User: The target is the DnaD domain protein from Staphylococcus haemolyticus, and the binder is a nanobody, numbered sequentially along its chain.

Target: KSKKNYTRKNNSSINSDSDISKIFQLITKEIEMIQSPLKLQELEDEINLIKDNKLEITKVAIKYCKENNKDINYLIKVLKNWNNQGVDTKEKALAKVTPKKKKSNETDDVFATMKEKLGAN

Starting design: EVQLVESGGGLVQAGGSLRLSCAASGSVFLERADGWYRQAPGKQRVVVASILSSGTTIYSNSVKGRFTISRDNAKNTVYLQMNSLKPEDTAVYYCWLLNPRKGEYWGQGTQVTVSS

This is the structural model for those sequences.
Amino acid sequence: KSKKNYTRKNNSSINSDSDISKIFQLITKEIEMIQSPLKLQELEDEINLIKDNKLEITKVAIKYCKENNKDINYLIKVLKNWNNQGVDTKEKALAKVTPKKKKSNETDDVFATMKEKLGAN
Amino acid sequence: EVQLVESGGGLVQAGGSLRLSCAASGSVFLERADGWYRQAPGKQRVVVASILSSGTTIYSNSVKGRFTISRDNAKNTVYLQMNSLKPEDTAVYYCWLLNPRKGEYWGQGTQVTVSS
Repeated sequence: KSKKNYTRKNNSSINSDSDISKIFQLITKEIEMIQSPLKLQELEDEINLIKDNKLEITKVAIKYCKENNKDINYLIKVLKNWNNQGVDTKEKALAKVTPKKKKSNETDDVFATMKEKLGAN
Repeated sequence: EVQLVESGGGLVQAGGSLRLSCAASGSVFLERADGWYRQAPGKQRVVVASILSSGTTIYSNSVKGRFTISRDNAKNTVYLQMNSLKPEDTAVYYCWLLNPRKGEYWGQGTQVTVSS
């Protein structure tokens, strides 16, 4: 038996096994099989706009969606926002999904407001 | 206008193989995505395989490792090679084509029946 035709075809199968293929495998495994051709194309377009660190950045978004029970629509919105905001490193992506405790806690305004609300209510 | 015609369906014993073809007539679109979905009796349609404009292929968990989608742009045809078929693969299989600018196109379907 021979599987020759597929493996001999072209170098694009190697590129397909790189970041894009891994990303879609992760999406299918962790979130859902995409049922809408339009959303499939929209998602591919947004992923392809990520020129550097494509796999690492997209993994952050996928993990966030899984942990928060978000669907493909949300994932597309996240990637669109990050592309508009210049998120081009894993660190920037992590900052977008990490609670506000990533730096000095300038949430003192929030804590002070919460204390006042608890006292007033 | 684009019309999609599926072929290659039929009756096959479990463990067997079939190759579905989806020939598109009309304008050839270089920027396109293609795919297959199936609908078993009394069930909703579900996508089983997709191939993106980049050539990236995506499979549902139920068919991964058994089905292979491919595209021959010169023949304007998309294929679904189905190996190790199971009775639960019995369904009408529909191909679809998406042109990002012109929209989606669907075929009329081809029956695949897998006997135990």

How does the starting design sit?

Expert: All structures and binding effects here are inferred by computation, not observed. The binder's CDR2 lies along a largely helical surface: L52 rests against target F24, L40 and E44, I58 against target F24 and M33, and T56 against target S21, while S54 hydrogen-bonds to target E44. In CDR3, W96, L98 and E104 gather around target P37, with L98 also reaching target L38 and Q41. In the framework, V47 meets target Q35 with a backbone hydrogen bond, and S60 touches target M33.

User: Does mutating the binder from S to D at position 50 weaken or strengthen binding?

Expert: Neither; predicted binding is steady. This CDR2 serine grazes target M33 and L40, whereas aspartate settles against L40. Hydrogen bonds form to target E44 and Q25, but binder S60 and E104 lose their contacts, perhaps cancelling the gain. The starting design remains the running best.

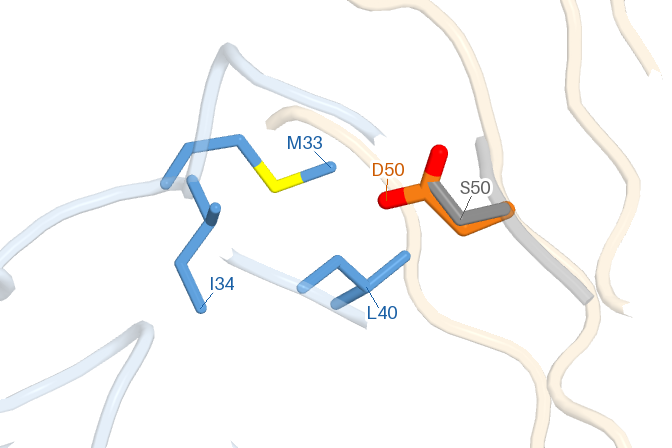
S to D at position 50 near target M33, I34 and L40, with the old side chain gray, the new one orange and target residues blue. Throughout, dashed lines are the polar contacts of just the one model drawn; the description keeps to bonds found in a majority of the models.

User: Is S to T at position 53, with I to F at position 58, an upgrade?

Expert: No, a predicted downgrade, so both are dropped. In CDR2, T53 engages target Q41 and E44, which serine only skims. F58 keeps target F24 but loses M33, the pose shifts, and binder L98 and E104 leave target P37. The ring may be too bulky here.

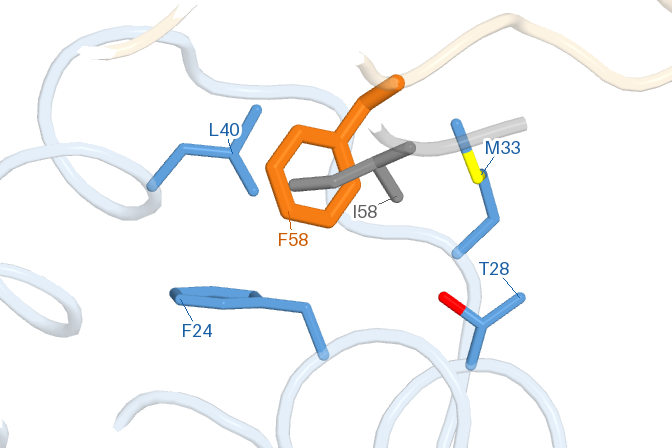
I to F at position 58, beside target F24, T28, M33 and L40.

User: Would E to V at position 104 mature affinity?

Expert: No, predicted affinity stays flat. Valine keeps the CDR3 contact with target P37 and adds L38. It suits these nonpolar neighbours, but the running best is unchanged.

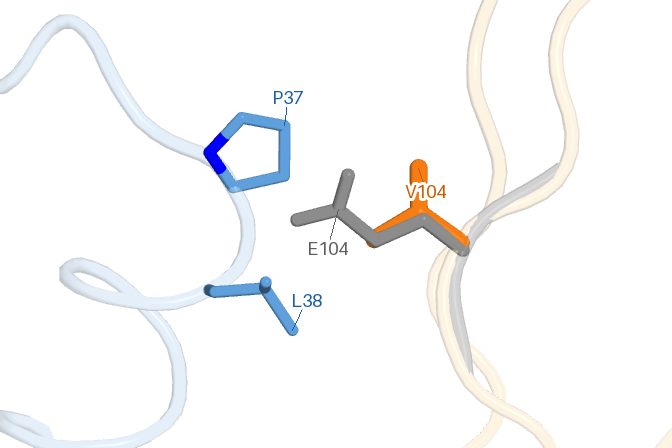
E to V at position 104 by target P37 and L38, with the old binder overlaid on the new pose.

User: Is I to S at position 58, with P to D at position 100, worth pursuing?

Expert: No, it is predicted to bind far worse, and no reliable pose emerges. Serine removes the hydrophobic bulk covering target F24 and M33. Binder P100 has no consistent target contact but may shape CDR3, so either mutation could be responsible.

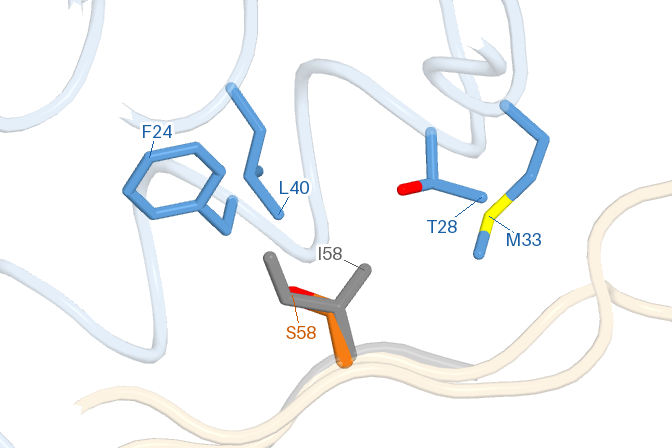
I to S at position 58, placed on the earlier pose near target F24, M33 and L40.

User: Is L to K at position 52 bad news for binding?

Expert: Yes, very bad news in the prediction. Leucine nestles among target F24, L40 and E44; with lysine, the binder finds no convincing placement. Burying a charge beside F24 and L40 probably costs more than pairing with E44 could repay.

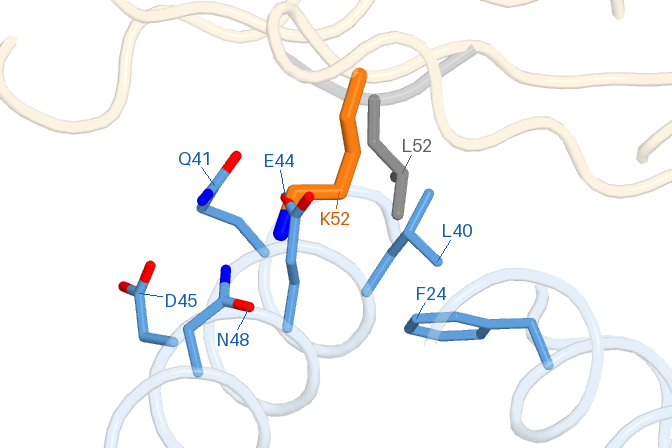
L to K at position 52, placed on the earlier pose near target F24, L40 and E44.

User: How do S to T at position 53 and I to L at position 58 affect the thermodynamic favourability of binding?

Expert: It is predicted to go up, and this becomes the running best. T53, like serine, only brushes target Q41 and E44, while L58 keeps F24 and gives up M33. The backbones of binder S54 and T57 gain hydrogen bonds to target E44 and Q25, respectively. The earlier trial with F58 also has T53, so leucine appears to fit better than phenylalanine.

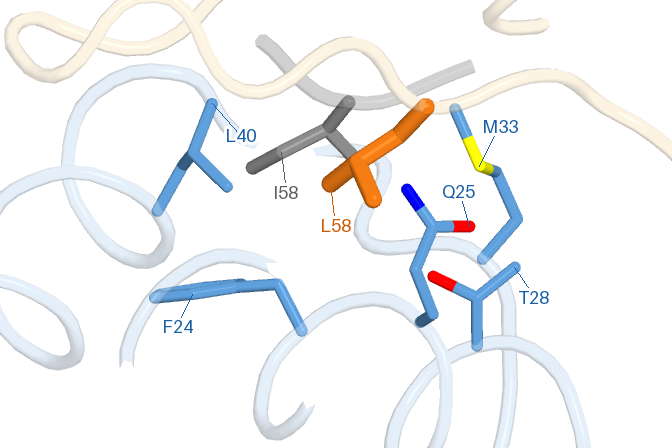
I to L at position 58, beside target F24, Q25 and M33.

User: Does L to Y at position 52, with T to G at position 56, weaken or strengthen binding?

Expert: It sharply weakens predicted binding, leaving no dependable pose. Tyrosine may crowd leucine's place between target F24 and L40, while glycine removes the side chain resting on target S21.

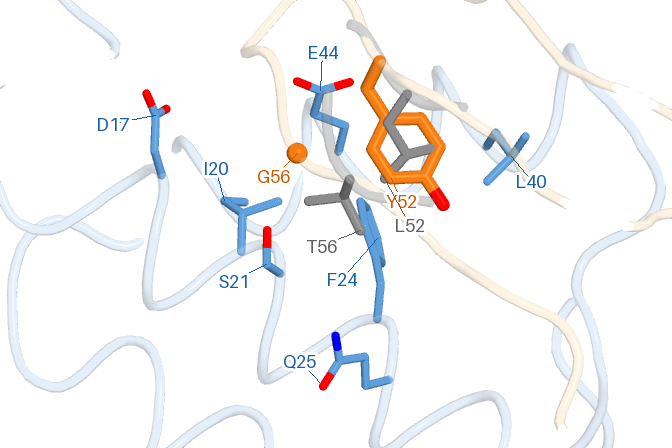
L to Y at position 52 and T to G at position 56, near target S21, F24 and L40.

User: Is S to L at position 50, with T to N at position 56, an upgrade?

Expert: No, a computed downgrade. L50 presses more closely on target L40, and N56 trades target S21 for I20 and a hydrogen bond to E44. However, the pose moves: binder L52 loses target L40, and binder S54 its backbone bond to E44. The new contacts seem to displace more useful ones.

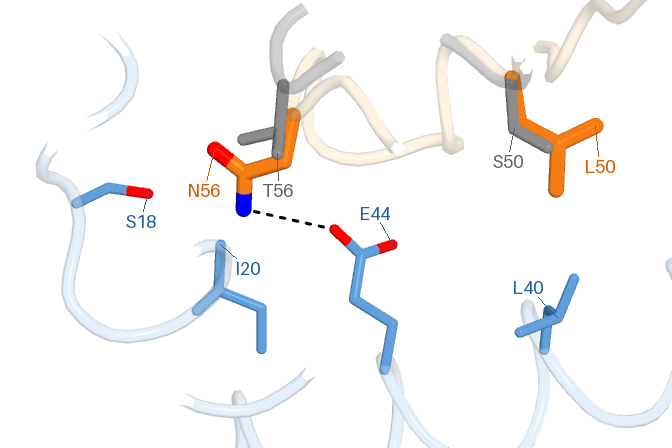
S to L at position 50 and T to N at position 56 near target I20, L40 and E44, with the old binder overlaid on the new pose.

User: Would L to W at position 52, with S to Y at position 54, mature affinity?

Expert: No, it severely erodes predicted affinity, and the binder has no trustworthy pose. Large rings replace the leucine against target F24 and L40 and the serine bonded to target E44. Crowding is plausible at either site.

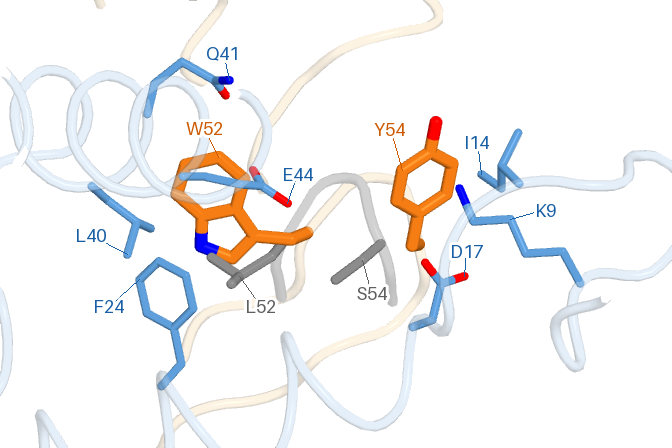
L to W at position 52 and S to Y at position 54, placed on the earlier pose near target F24, L40 and E44.

User: Is T to I at position 53, with T to V at position 56, worth pursuing?

Expert: Not for binding, which is predicted to be about the same. I53 leans on target Q41 and bonds to E44 through its backbone; V56 adds target I20 to S21. Neither threonine hydroxyl seems essential here, but both stay in the running best.

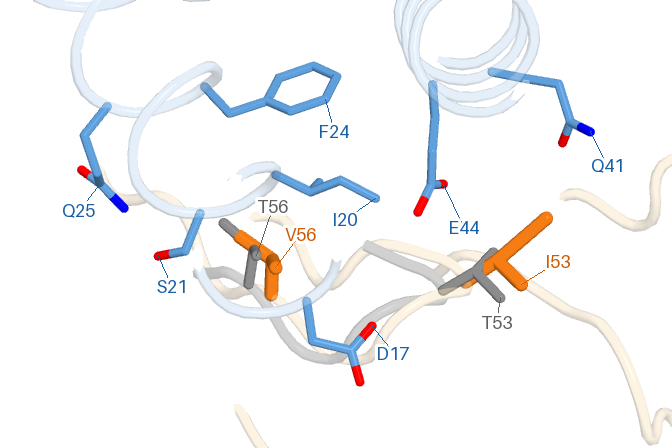
T to I at position 53 and T to V at position 56, near target I20, S21, Q41 and E44.

User: Is T to W at position 57 bad news?

Expert: Yes, predicted binding falls steeply. The backbone hydrogen bond from this CDR2 residue to target Q25 disappears, and tryptophan merely grazes target S21. Its bulk may keep the backbone from seating properly.

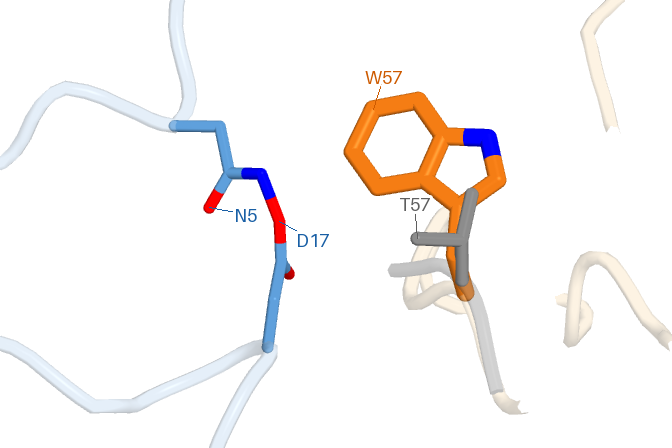
T to W at position 57 near target N5 and D17, with the old binder overlaid on the new pose.

User: How do T to N at position 57 and E to Y at position 104 affect the favourability of binding?

Expert: It is essentially unaffected in the prediction, so neither is kept. N57 preserves the backbone bond to target Q25, suggesting that a modest side chain suffices. Y104 sits on target P37, which glutamate only skims in the running best, while binder V47 loses target M33.

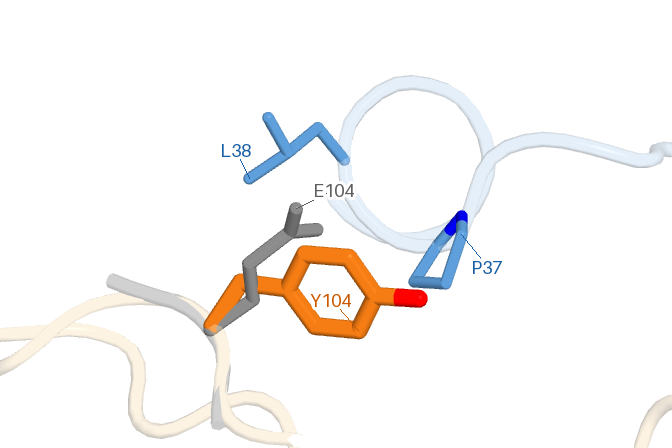
E to Y at position 104, beside target P37 and L38.

User: Does L to V at position 98 weaken or strengthen binding?

Expert: Neither; computed binding holds steady. The shorter CDR3 side chain retains target P37 and L38, apparently enough to tolerate losing Q41. The running best keeps leucine.

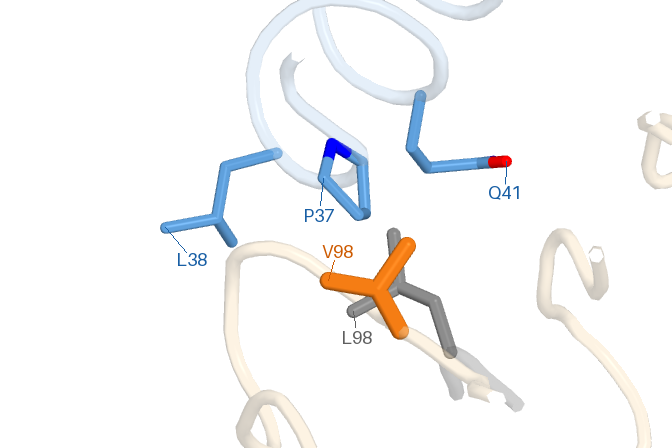
L to V at position 98, beside target P37, L38 and Q41.

User: Is A to L at position 33, with E to V at position 104, an upgrade?

Expert: Yes, a large predicted upgrade, and the new running best. In CDR1, alanine hardly reaches target Q41, whereas leucine lies against both L40 and Q41. V104 makes firmer contact with target L38. Since V104 alone is neutral in the starting design, extra hydrophobic coverage by binder L33 is the likelier cause, though the mutations may cooperate.

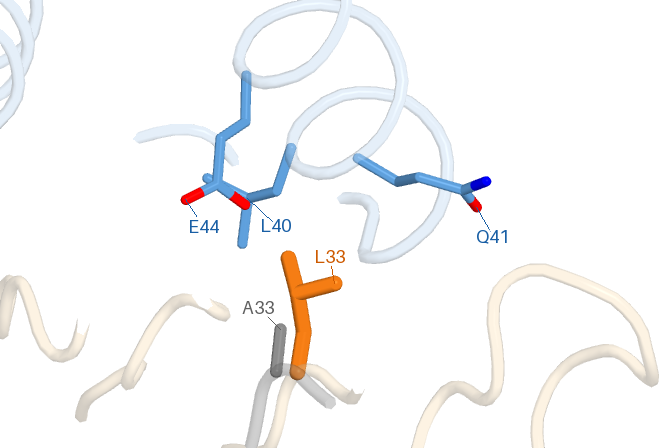
A to L at position 33, beside target L40, Q41 and E44.

User: Would L to H at position 52, with L to V at position 58, mature affinity?

Expert: No, predicted affinity erodes badly, with no credible pose. Both leucines cover target F24, and a polar ring together with a shorter side chain probably leaves it poorly buried.

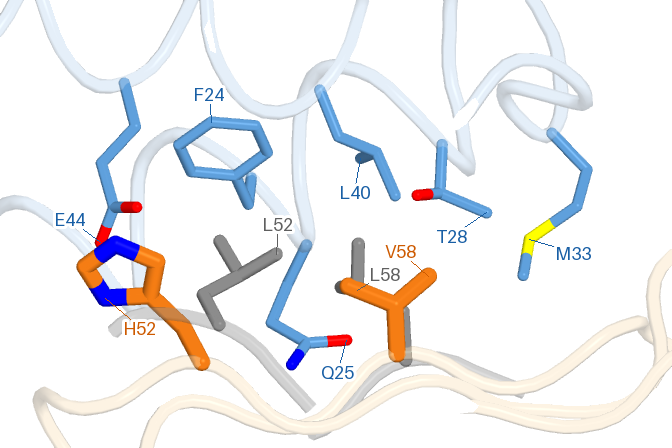
L to H at position 52 and L to V at position 58, placed on the earlier pose near target F24 and L40.

User: Is L to I at position 33, with Y to W at position 59, worth pursuing?

Expert: No, it is expected to bind far worse. I33 still meets target L40 and Q41. In CDR2, W59 rests on target Q25, whereas tyrosine brushes target M33, and binder V104 loses target L38. These small differences do not explain so large a drop.

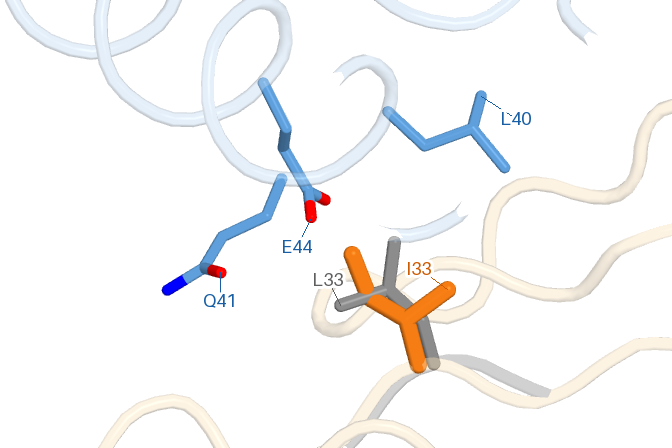
L to I at position 33, beside target L40, Q41 and E44.

User: On the current running best, is L to V at position 98 bad news?

Expert: No, it is predicted good news, and joins the running best. Valine now keeps target P37 and Q41 and releases L38, while binder N99 gains a backbone hydrogen bond to Q41. With binder L33 and V104 present, this previously neutral mutation may let CDR3 settle closer.

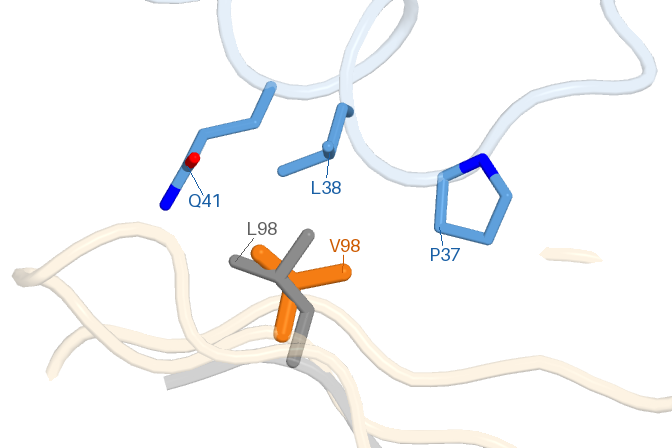
L to V at position 98, beside target P37, L38 and Q41.

User: How does L to N at position 52 affect the favourability of binding?

Expert: It drops sharply in the prediction, and no reliable pose remains. Asparagine is near leucine in size but polar, suggesting that target F24 and L40 need a hydrophobic partner.

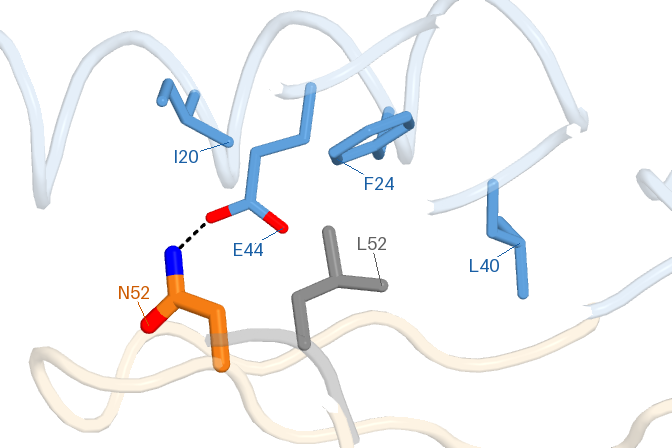
L to N at position 52, near target F24, L40 and E44.

User: Does S to V at position 54, with K to V at position 102, weaken or strengthen binding?

Expert: It weakens predicted binding, so neither is kept. V54 touches target I20 and retains the backbone bond to E44, but loses serine's side-chain bond to it. In CDR3, V102 gives up lysine's glancing contact with target L38 and Q41, and binder N99 loses its bond to Q41. Either lost hydrogen bond could matter.

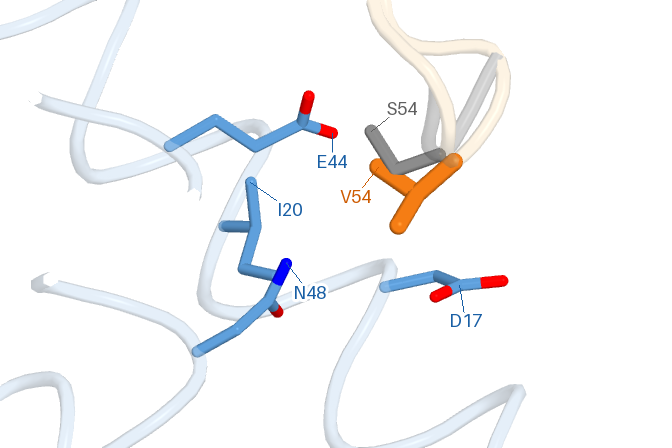
S to V at position 54, near target I20 and E44.

User: Which design is best overall?

Expert: The one with A to L at position 33, S to T at position 53, I to L at position 58, L to V at position 98 and E to V at position 104. It has a confidently modelled interface and is predicted to bind far better than the start.

Final design: EVQLVESGGGLVQAGGSLRLSCAASGSVFLERLDGWYRQAPGKQRVVVASILTSGTTLYSNSVKGRFTISRDNAKNTVYLQMNSLKPEDTAVYYCWLVNPRKGVYWGQGTQVTVSS

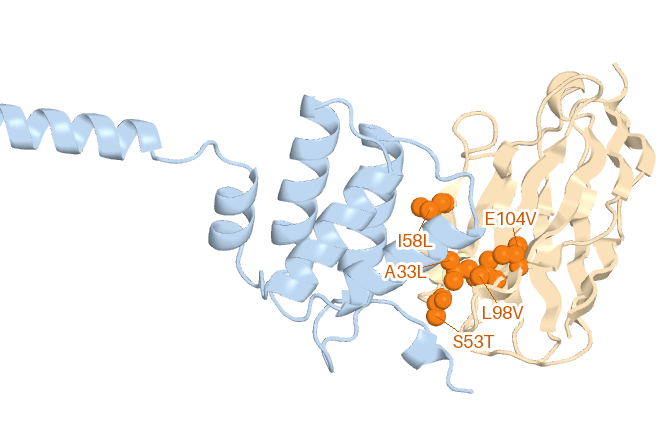
The final complex, with the target pale blue, the binder pale orange and the mutated side chains as orange spheres.

User: What does this target want from a binder?

Expert: The predictions favor aliphatic cover for target F24 and L40, supplied by leucines at binder positions 33, 52 and 58. Around target P37 and L38, they favor binder W96 with compact valines at 98 and 104, whose value depends on context. Hydrogen bonds frame this core: binder T53 and S54 pair with target E44, and the backbones of binder V47, T57 and N99 with target Q35, Q25 and Q41, respectively. Small side chains at binder positions 54 and 57 appear to suit that network.

Above all, the predictions argue against replacing binder L52: every charged, polar or aromatic substitute tried, alone or paired, leaves no reliable pose. They also disfavor tryptophan at 57 and, less certainly, an aromatic or shortened side chain at 58, along with added contacts that pull CDR2 out of place.